# Designing a minibinder for a Mor transcription activator domain-containing protein

The starting design is a 72-residue, three-helix minibinder that lies against its target, a Mor transcription activator domain-containing protein from Spartinivicinus, mainly through its first helix. All structures and binding effects here are computed, not measured.

Target sequence: MGYTLTPQDLNGTLEELAQVIGVSAAIMLAQRMGGARVYIPETSREDHPIALAIGYDNAKKLSEKFPGEYLEIPSKSAFRKVRNKLICRLYIDGKTANAIAPLFGLTRRQVFNIVNEHKDYTVH

Starting design: MSEDERMVERYYPNVVLAVFIQAIRGGSSLMEAHENIRRQGARNYKGDPRKSRLLARAAERRRRVLEEFLAQ

In helix 1, binder Leu17, Phe20 and Ile21 meet a hydrophobic target surface including Leu10, Val82 and Leu86, while binder Arg25 pairs with target Glu15. Helix 2 reaches target Asn58, and helix 3 rests near target Leu103.

Each design modifies the current lead, initially this starting design. Replacements always refer to the binder.

## Design 1

Problem: Ala18 in helix 1 contacts target Val23 and Ile27; Leu66 in helix 3 grazes target Leu103. After Ala18Glu/Leu66Arg, does the binder bind more or less avidly?

Solution: Far less avidly, the prediction suggests. No reliable pose emerges, perhaps because both charges land beside hydrophobic side chains.

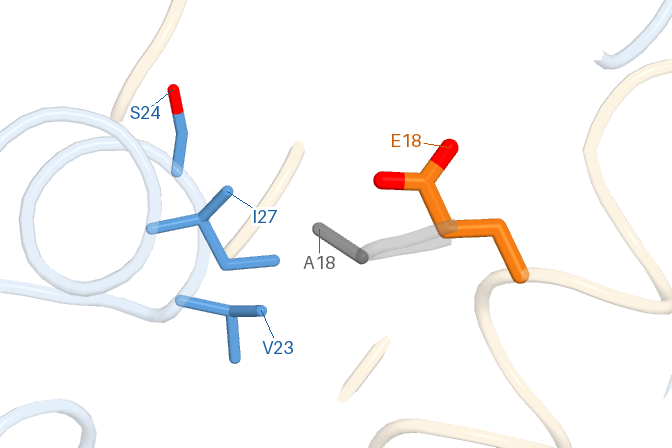
Ala18Glu, laid onto the earlier pose, is shown with target Val23, Ser24 and Ile27 (old side chain gray, new orange, target blue). These views use one predicted model apiece and draw its polar contacts as dashes; the discussion ignores those that don't recur across predictions.

## Design 2

Problem: Tyr12 in helix 1 brushes target Pro102 and Leu103; Gln40 in helix 2 skims target Ile21, Gly22, Asn58 and Lys61. Might Tyr12His/Gln40Glu weaken binding?

Solution: It is predicted to be stronger, in fact, and becomes the current lead. His12 has no lasting contact, but Glu40 hydrogen-bonds to the backbone of target Val23. Carboxylates are good acceptors for backbone amides, which may explain the pair's gain.

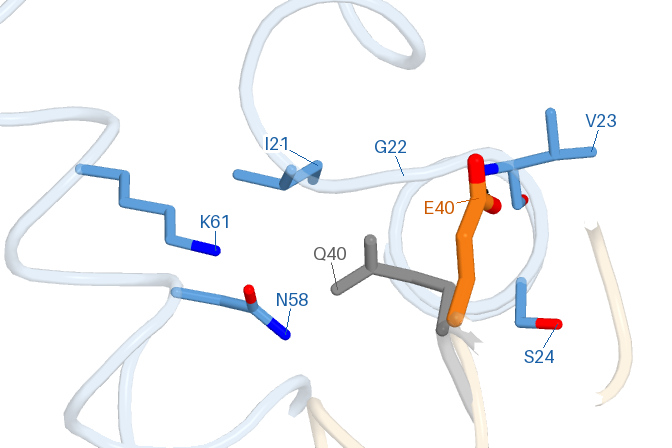
Gln40Glu is shown with target Gly22, Val23, Ser24 and Asn58.

## Design 3

Problem: In helix 1, Tyr11 lies against target Met28 and Asn14 against target Ile27. Is Tyr11Phe/Asn14Thr a poorer binder than the current lead?

Solution: No, it is predicted to be equivalent, so the lead stays. Phe11 contacts target Met28 and Gln31; Thr14 touches target Ile27 and Phe79 and hydrogen-bonds to Gln31. The tyrosine hydroxyl appears dispensable in this pairing.

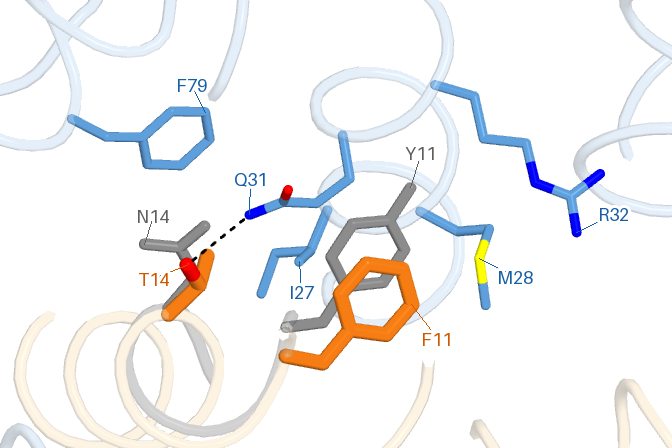
Tyr11Phe/Asn14Thr is shown with target Ile27, Met28, Gln31 and Phe79.

## Design 4

Problem: Phe20 in helix 1 nestles against target Leu86, Leu90 and Leu103, the last shared with Val65 in helix 3. Does Phe20Trp/Val65Met bind more or less avidly?

Solution: Less avidly, by prediction. Met65 adds target Pro102, but Trp20 trades target Leu90 and Leu103 for Tyr3. The larger ring may fit the leucine cluster poorly.

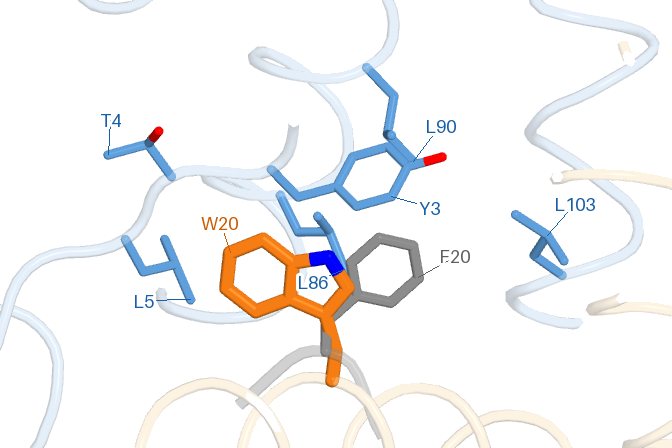
Phe20Trp is shown with target Tyr3, Leu86, Leu90 and Leu103.

## Design 5

Problem: Val16 in helix 1 contacts target Leu103 and Phe104, and Val65 also meets that leucine. Would Val16Leu/Val65Tyr make a weaker binder?

Solution: Yes, a much weaker one is predicted, with no dependable pose. Enlarging both valines may crowd target Leu103.

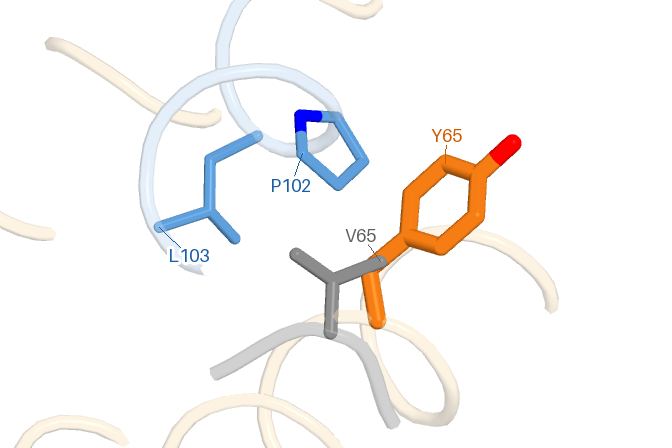
Val65Tyr is shown with target Pro102 and Leu103.

## Design 6

Problem: In helix 3, Leu66 grazes target Leu103, and Phe69 rests on target Leu90, Lys95, Ala99 and Leu103. Is Leu66Ala/Phe69Arg a poorer binder?

Solution: Yes, far poorer in the computation, and its placement is uncertain. Arginine probably suits this largely nonpolar patch badly, and alanine may loosen the binder's own packing.

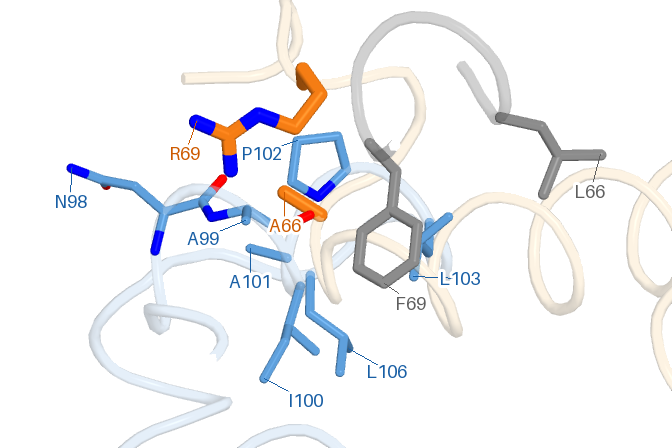
Leu66Ala/Phe69Arg, laid onto the earlier pose, is shown with target Ala99, Pro102 and Leu103.

## Design 7

Problem: In helix 1, His12 has no persistent target contact, and Pro13 touches target Phe104. After His12Trp/Pro13Gly, is binding more or less avid?

Solution: Much less avid, as modelled, without a trustworthy pose. Glycine may sacrifice proline's rigidity and packing, or tryptophan may be too bulky.

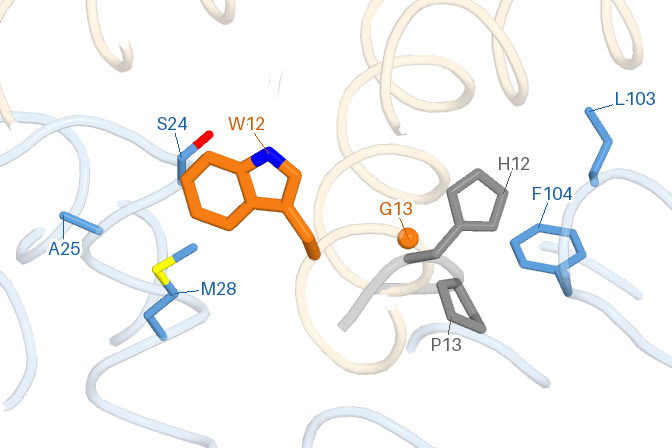
His12Trp/Pro13Gly, laid onto the earlier pose, is shown with target Met28, Leu103 and Phe104.

## Design 8

Problem: Phe20 sits among target Leu86, Leu90 and Leu103; Leu55 in helix 3 makes no consistent target contact. Could Phe20Tyr/Leu55Thr weaken binding?

Solution: Yes, predicted binding falls sharply, and no clear pose forms. A hydroxyl among leucines may be costly, though threonine could also disturb the binder's fold.

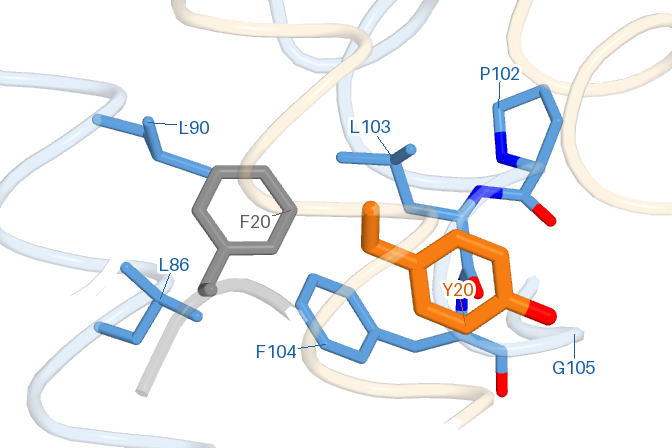
Phe20Tyr, laid onto the earlier pose, is shown with target Leu86, Leu90 and Leu103.

## Design 9

Problem: Met7 in helix 1 contacts target Met28 and Arg32; Ile37 in helix 2 contacts target Val23. Is Met7Gln/Ile37Arg a poorer binder?

Solution: Yes, it is expected to be far poorer. The binder shifts, Gln7 loses regular contact, and Arg37 only skims target Gly22, Val23 and Ser24. Lost hydrophobic packing is a plausible cause.

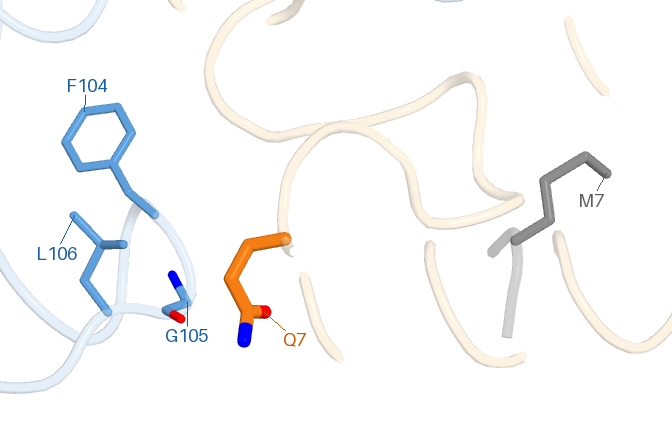
Met7Gln, with the old binder laid onto the new pose, is shown with target Phe104, Gly105 and Leu106.

## Design 10

Problem: In helix 1, Asn14 touches target Ile27, and Ile24 touches target Leu5 and Thr6. Does Asn14Arg/Ile24Glu bind more or less avidly?

Solution: Far more avidly, the prediction suggests, making this the current lead. Arg14 lies along target Ile27 and Phe79 and hydrogen-bonds to the Ala30 backbone, while Glu24 meets target Tyr3 and Thr4. Binder His12 gains a hydrogen bond to the target Leu103 backbone. Arginine's long stem and polar tip plausibly suit this mixed surface, although either replacement could contribute.

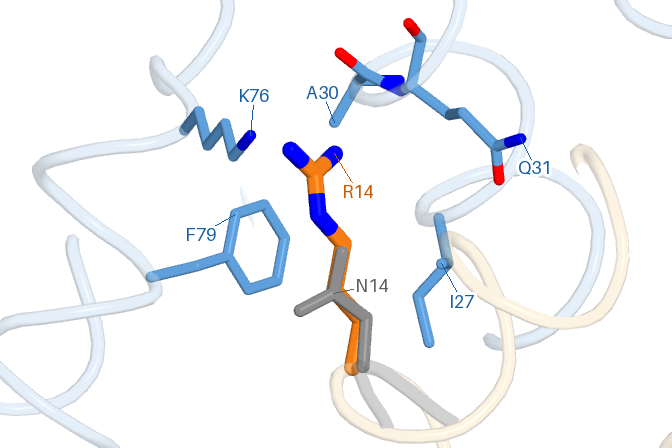
Asn14Arg is shown with target Ile27, Ala30 and Phe79.

## Design 11

Problem: Val16 contacts target Leu103 and Phe104; Gly41 in helix 2 brushes target Ser24. Might Val16Ser/Gly41Leu make a weaker binder?

Solution: Yes, a far weaker one by prediction. Ser16 still touches target Phe104 and hydrogen-bonds to the Leu103 backbone, while binder His12 loses its bond there. Leu41 reaches target Ser24 and Met28. These gains may not repay the loss of valine's nonpolar surface.

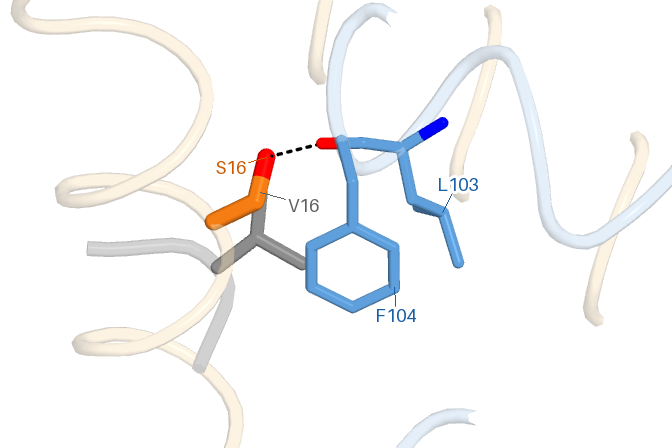
Val16Ser is shown with target Leu103 and Phe104.

## Design 12

Problem: His12 hydrogen-bonds to the target Leu103 backbone. Lys51 in helix 3 contacts target Met28 and Ile54 and bonds to the Leu52 backbone. Is His12Tyr/Lys51Arg a poorer binder?

Solution: Yes, it is computed to be poorer. Tyr12 merely grazes target Pro102 and Leu103. Arg51 bonds to the backbone of target Leu52 and Ala53 but gives up lysine's packing and approaches target Arg32. Charge repulsion and the lost histidine bond may both matter.

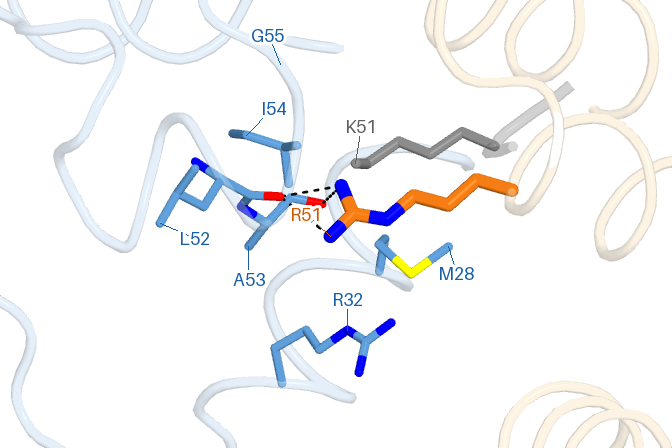
Lys51Arg is shown with target Met28, Arg32, Leu52 and Ala53.

## Design 13

Problem: Tyr45 in helix 2 contacts target Ala25, Met28 and Ile54, hydrogen-bonding to Asn58 and the Ile54 backbone. Val65 meets target Pro102 and Leu103. After Tyr45Lys/Val65Ala, is binding more or less avid?

Solution: Much less avid, as modelled, with no convincing pose. Lysine probably cannot reproduce tyrosine's combined packing and bonding, and alanine offers less surface than valine.

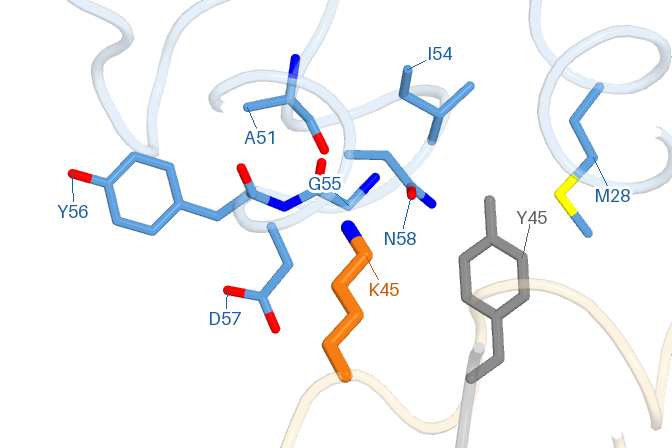
Tyr45Lys, laid onto the earlier pose, is shown with target Met28, Ile54 and Asn58.

## Design 14

Problem: Tyr11 contacts target Ile27 and Met28 and hydrogen-bonds to Ser24. Glu40 touches target Gly22 and bonds to Ser24's side chain and backbone. Would Tyr11Asp/Glu40Gln weaken binding?

Solution: Yes, greatly, according to the prediction. Asp11 keeps target Met28 and forms a salt bridge with Arg32, but Gln40 has no lasting contact. The bridge apparently cannot offset losing the ring and the bonds to target Ser24.

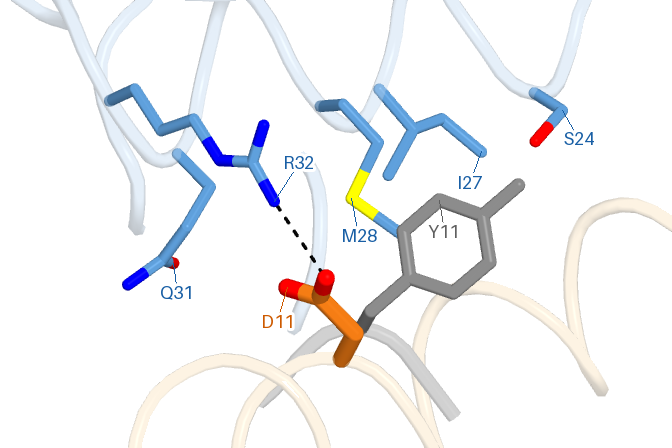
Tyr11Asp is shown with target Ser24, Ile27, Met28 and Arg32.

## Design 15

Problem: In helix 1, Arg10 leans on target Gln31, while Gly26 has no regular target contact. Is Arg10Ala/Gly26Arg a poorer binder?

Solution: No, predicted binding is about the same, and the lead stays. Ala10 just brushes target Gln31, and Arg26 finds no steady partner. Both positions seem peripheral.

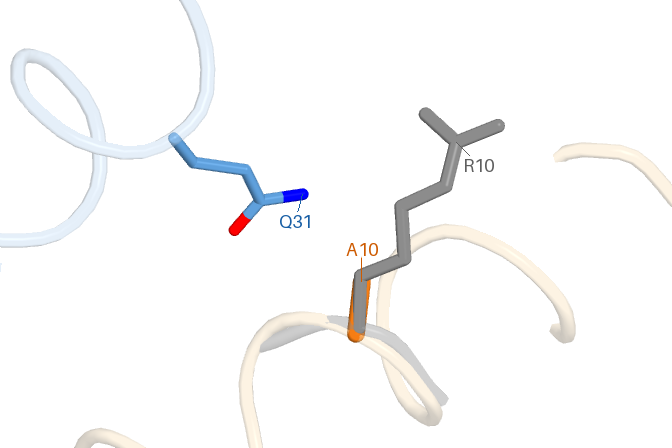
Arg10Ala is shown with target Gln31.

## Design 16

Problem: Val16 rests on target Leu103 and Phe104; Lys51 engages target Met28, Leu52 and Ile54. Does Val16Ser/Lys51Arg bind more or less avidly?

Solution: Far less avidly, the computation suggests. Ser16 bonds to the target Leu103 backbone but loses valine's packing, and Arg51 again nears target Arg32. Both replacements appear in earlier setbacks, so each is suspect, though neither is tested alone.

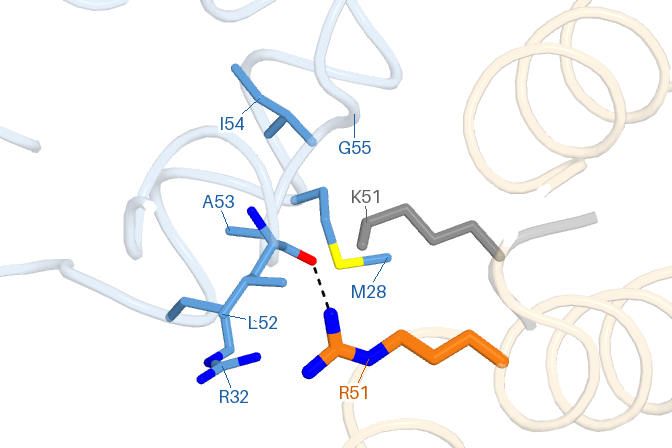
Lys51Arg is shown with target Arg32, Leu52 and Ile54.

## Design 17

Problem: Arg14 contacts target Ile27 and Phe79 and bonds to the Ala30 backbone. Asn44 in helix 2 hydrogen-bonds to target Asn58 and the Ile21 backbone. Could Arg14Tyr/Asn44His weaken binding?

Solution: Yes, a large drop is predicted. Tyr14 contacts target Ile27, Gln31 and Phe79 without the backbone bond, and His44 switches to touching and bonding with target Ile54. The rings probably cannot match the original hydrogen-bond geometry.

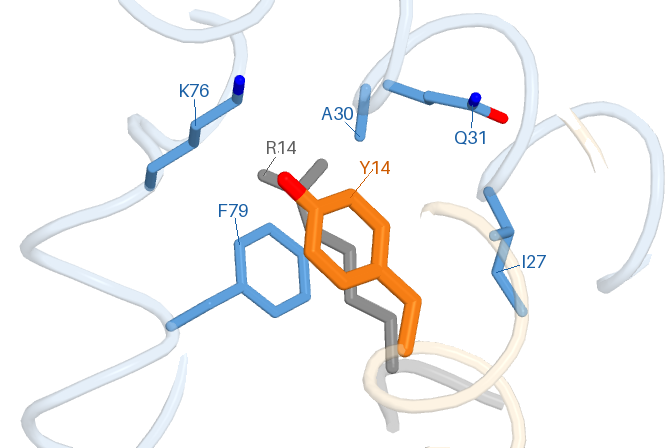
Arg14Tyr is shown with target Ile27, Ala30, Gln31 and Phe79.

## Design 18

Problem: Gln22 in helix 1 lacks a steady target contact, and Leu54 in helix 3 grazes target Met28. Is Gln22Tyr/Leu54Val a poorer binder?

Solution: Yes, far poorer by prediction, with no reliable pose. These sparse contacts do not explain the loss.

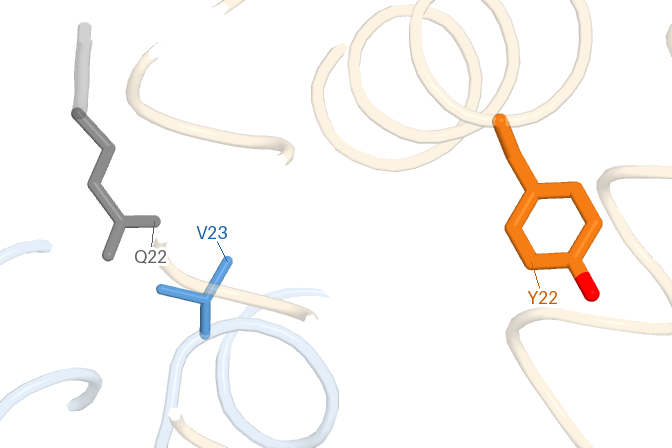
Gln22Tyr, laid onto the earlier pose, is shown with target Val23.

## Design 19

Problem: Arg10 touches target Gln31, and Arg14 engages target Ile27, Ala30 and Phe79. After Arg10Gln/Arg14Gln, is binding more or less avid?

Solution: Less avid, as modelled. Gln10 loses steady contact, and Gln14 only skims target Ile27 and Gln31. Since design 15 tolerates losing Arg10, position 14 is the likelier cause.

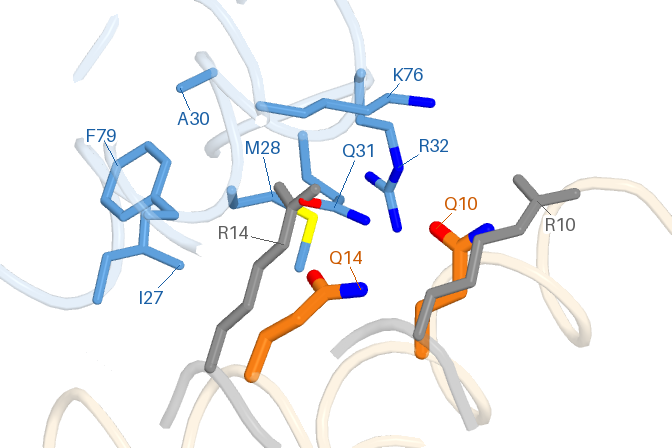
Arg10Gln/Arg14Gln is shown with target Ile27, Ala30, Gln31 and Phe79.

## The final design

The best overall is design 10, carrying Tyr12His/Asn14Arg/Ile24Glu/Gln40Glu. It is predicted to bind far better than the starting design, with a confidently modelled interface.

Final sequence: MSEDERMVERYHPRVVLAVFIQAERGGSSLMEAHENIRREGARNYKGDPRKSRLLARAAERRRRVLEEFLAQ

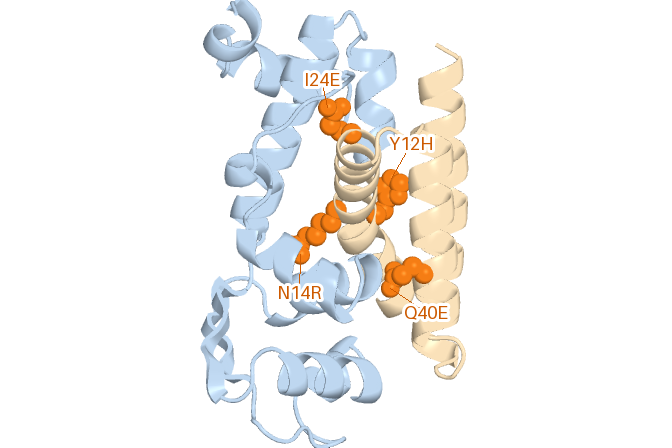
The final complex shows the target in pale blue, the binder in pale orange and the changed side chains as orange spheres.

## What this target wants

Because replacements come in pairs, preferences at single positions are inferences. The predictions favor closely fitted hydrophobic groups around target Leu86, Leu90, Leu103 and Phe104: binder Pro13, Val16, Phe20, Val65 and Phe69. Binder Leu17 and Ile21 extend that packing, and Ile37 covers target Val23. Around target Met28, they favor an aromatic ring at binder position 11, tyrosine at 45 and lysine at 51.

They also favor polar side chains that reach the target's backbone: binder His12 to Leu103, Arg14 to Ala30, Glu40 to Ser24 and Asn44 to Ile21. Binder Glu24 accompanies the largest gain, while positions 10 and 26 appear tolerant.

The predictions argue against resizing the binder's valines at 16 and 65, enlarging Phe20, putting polar groups into hydrophobic patches, or bringing arginine close to target Arg32.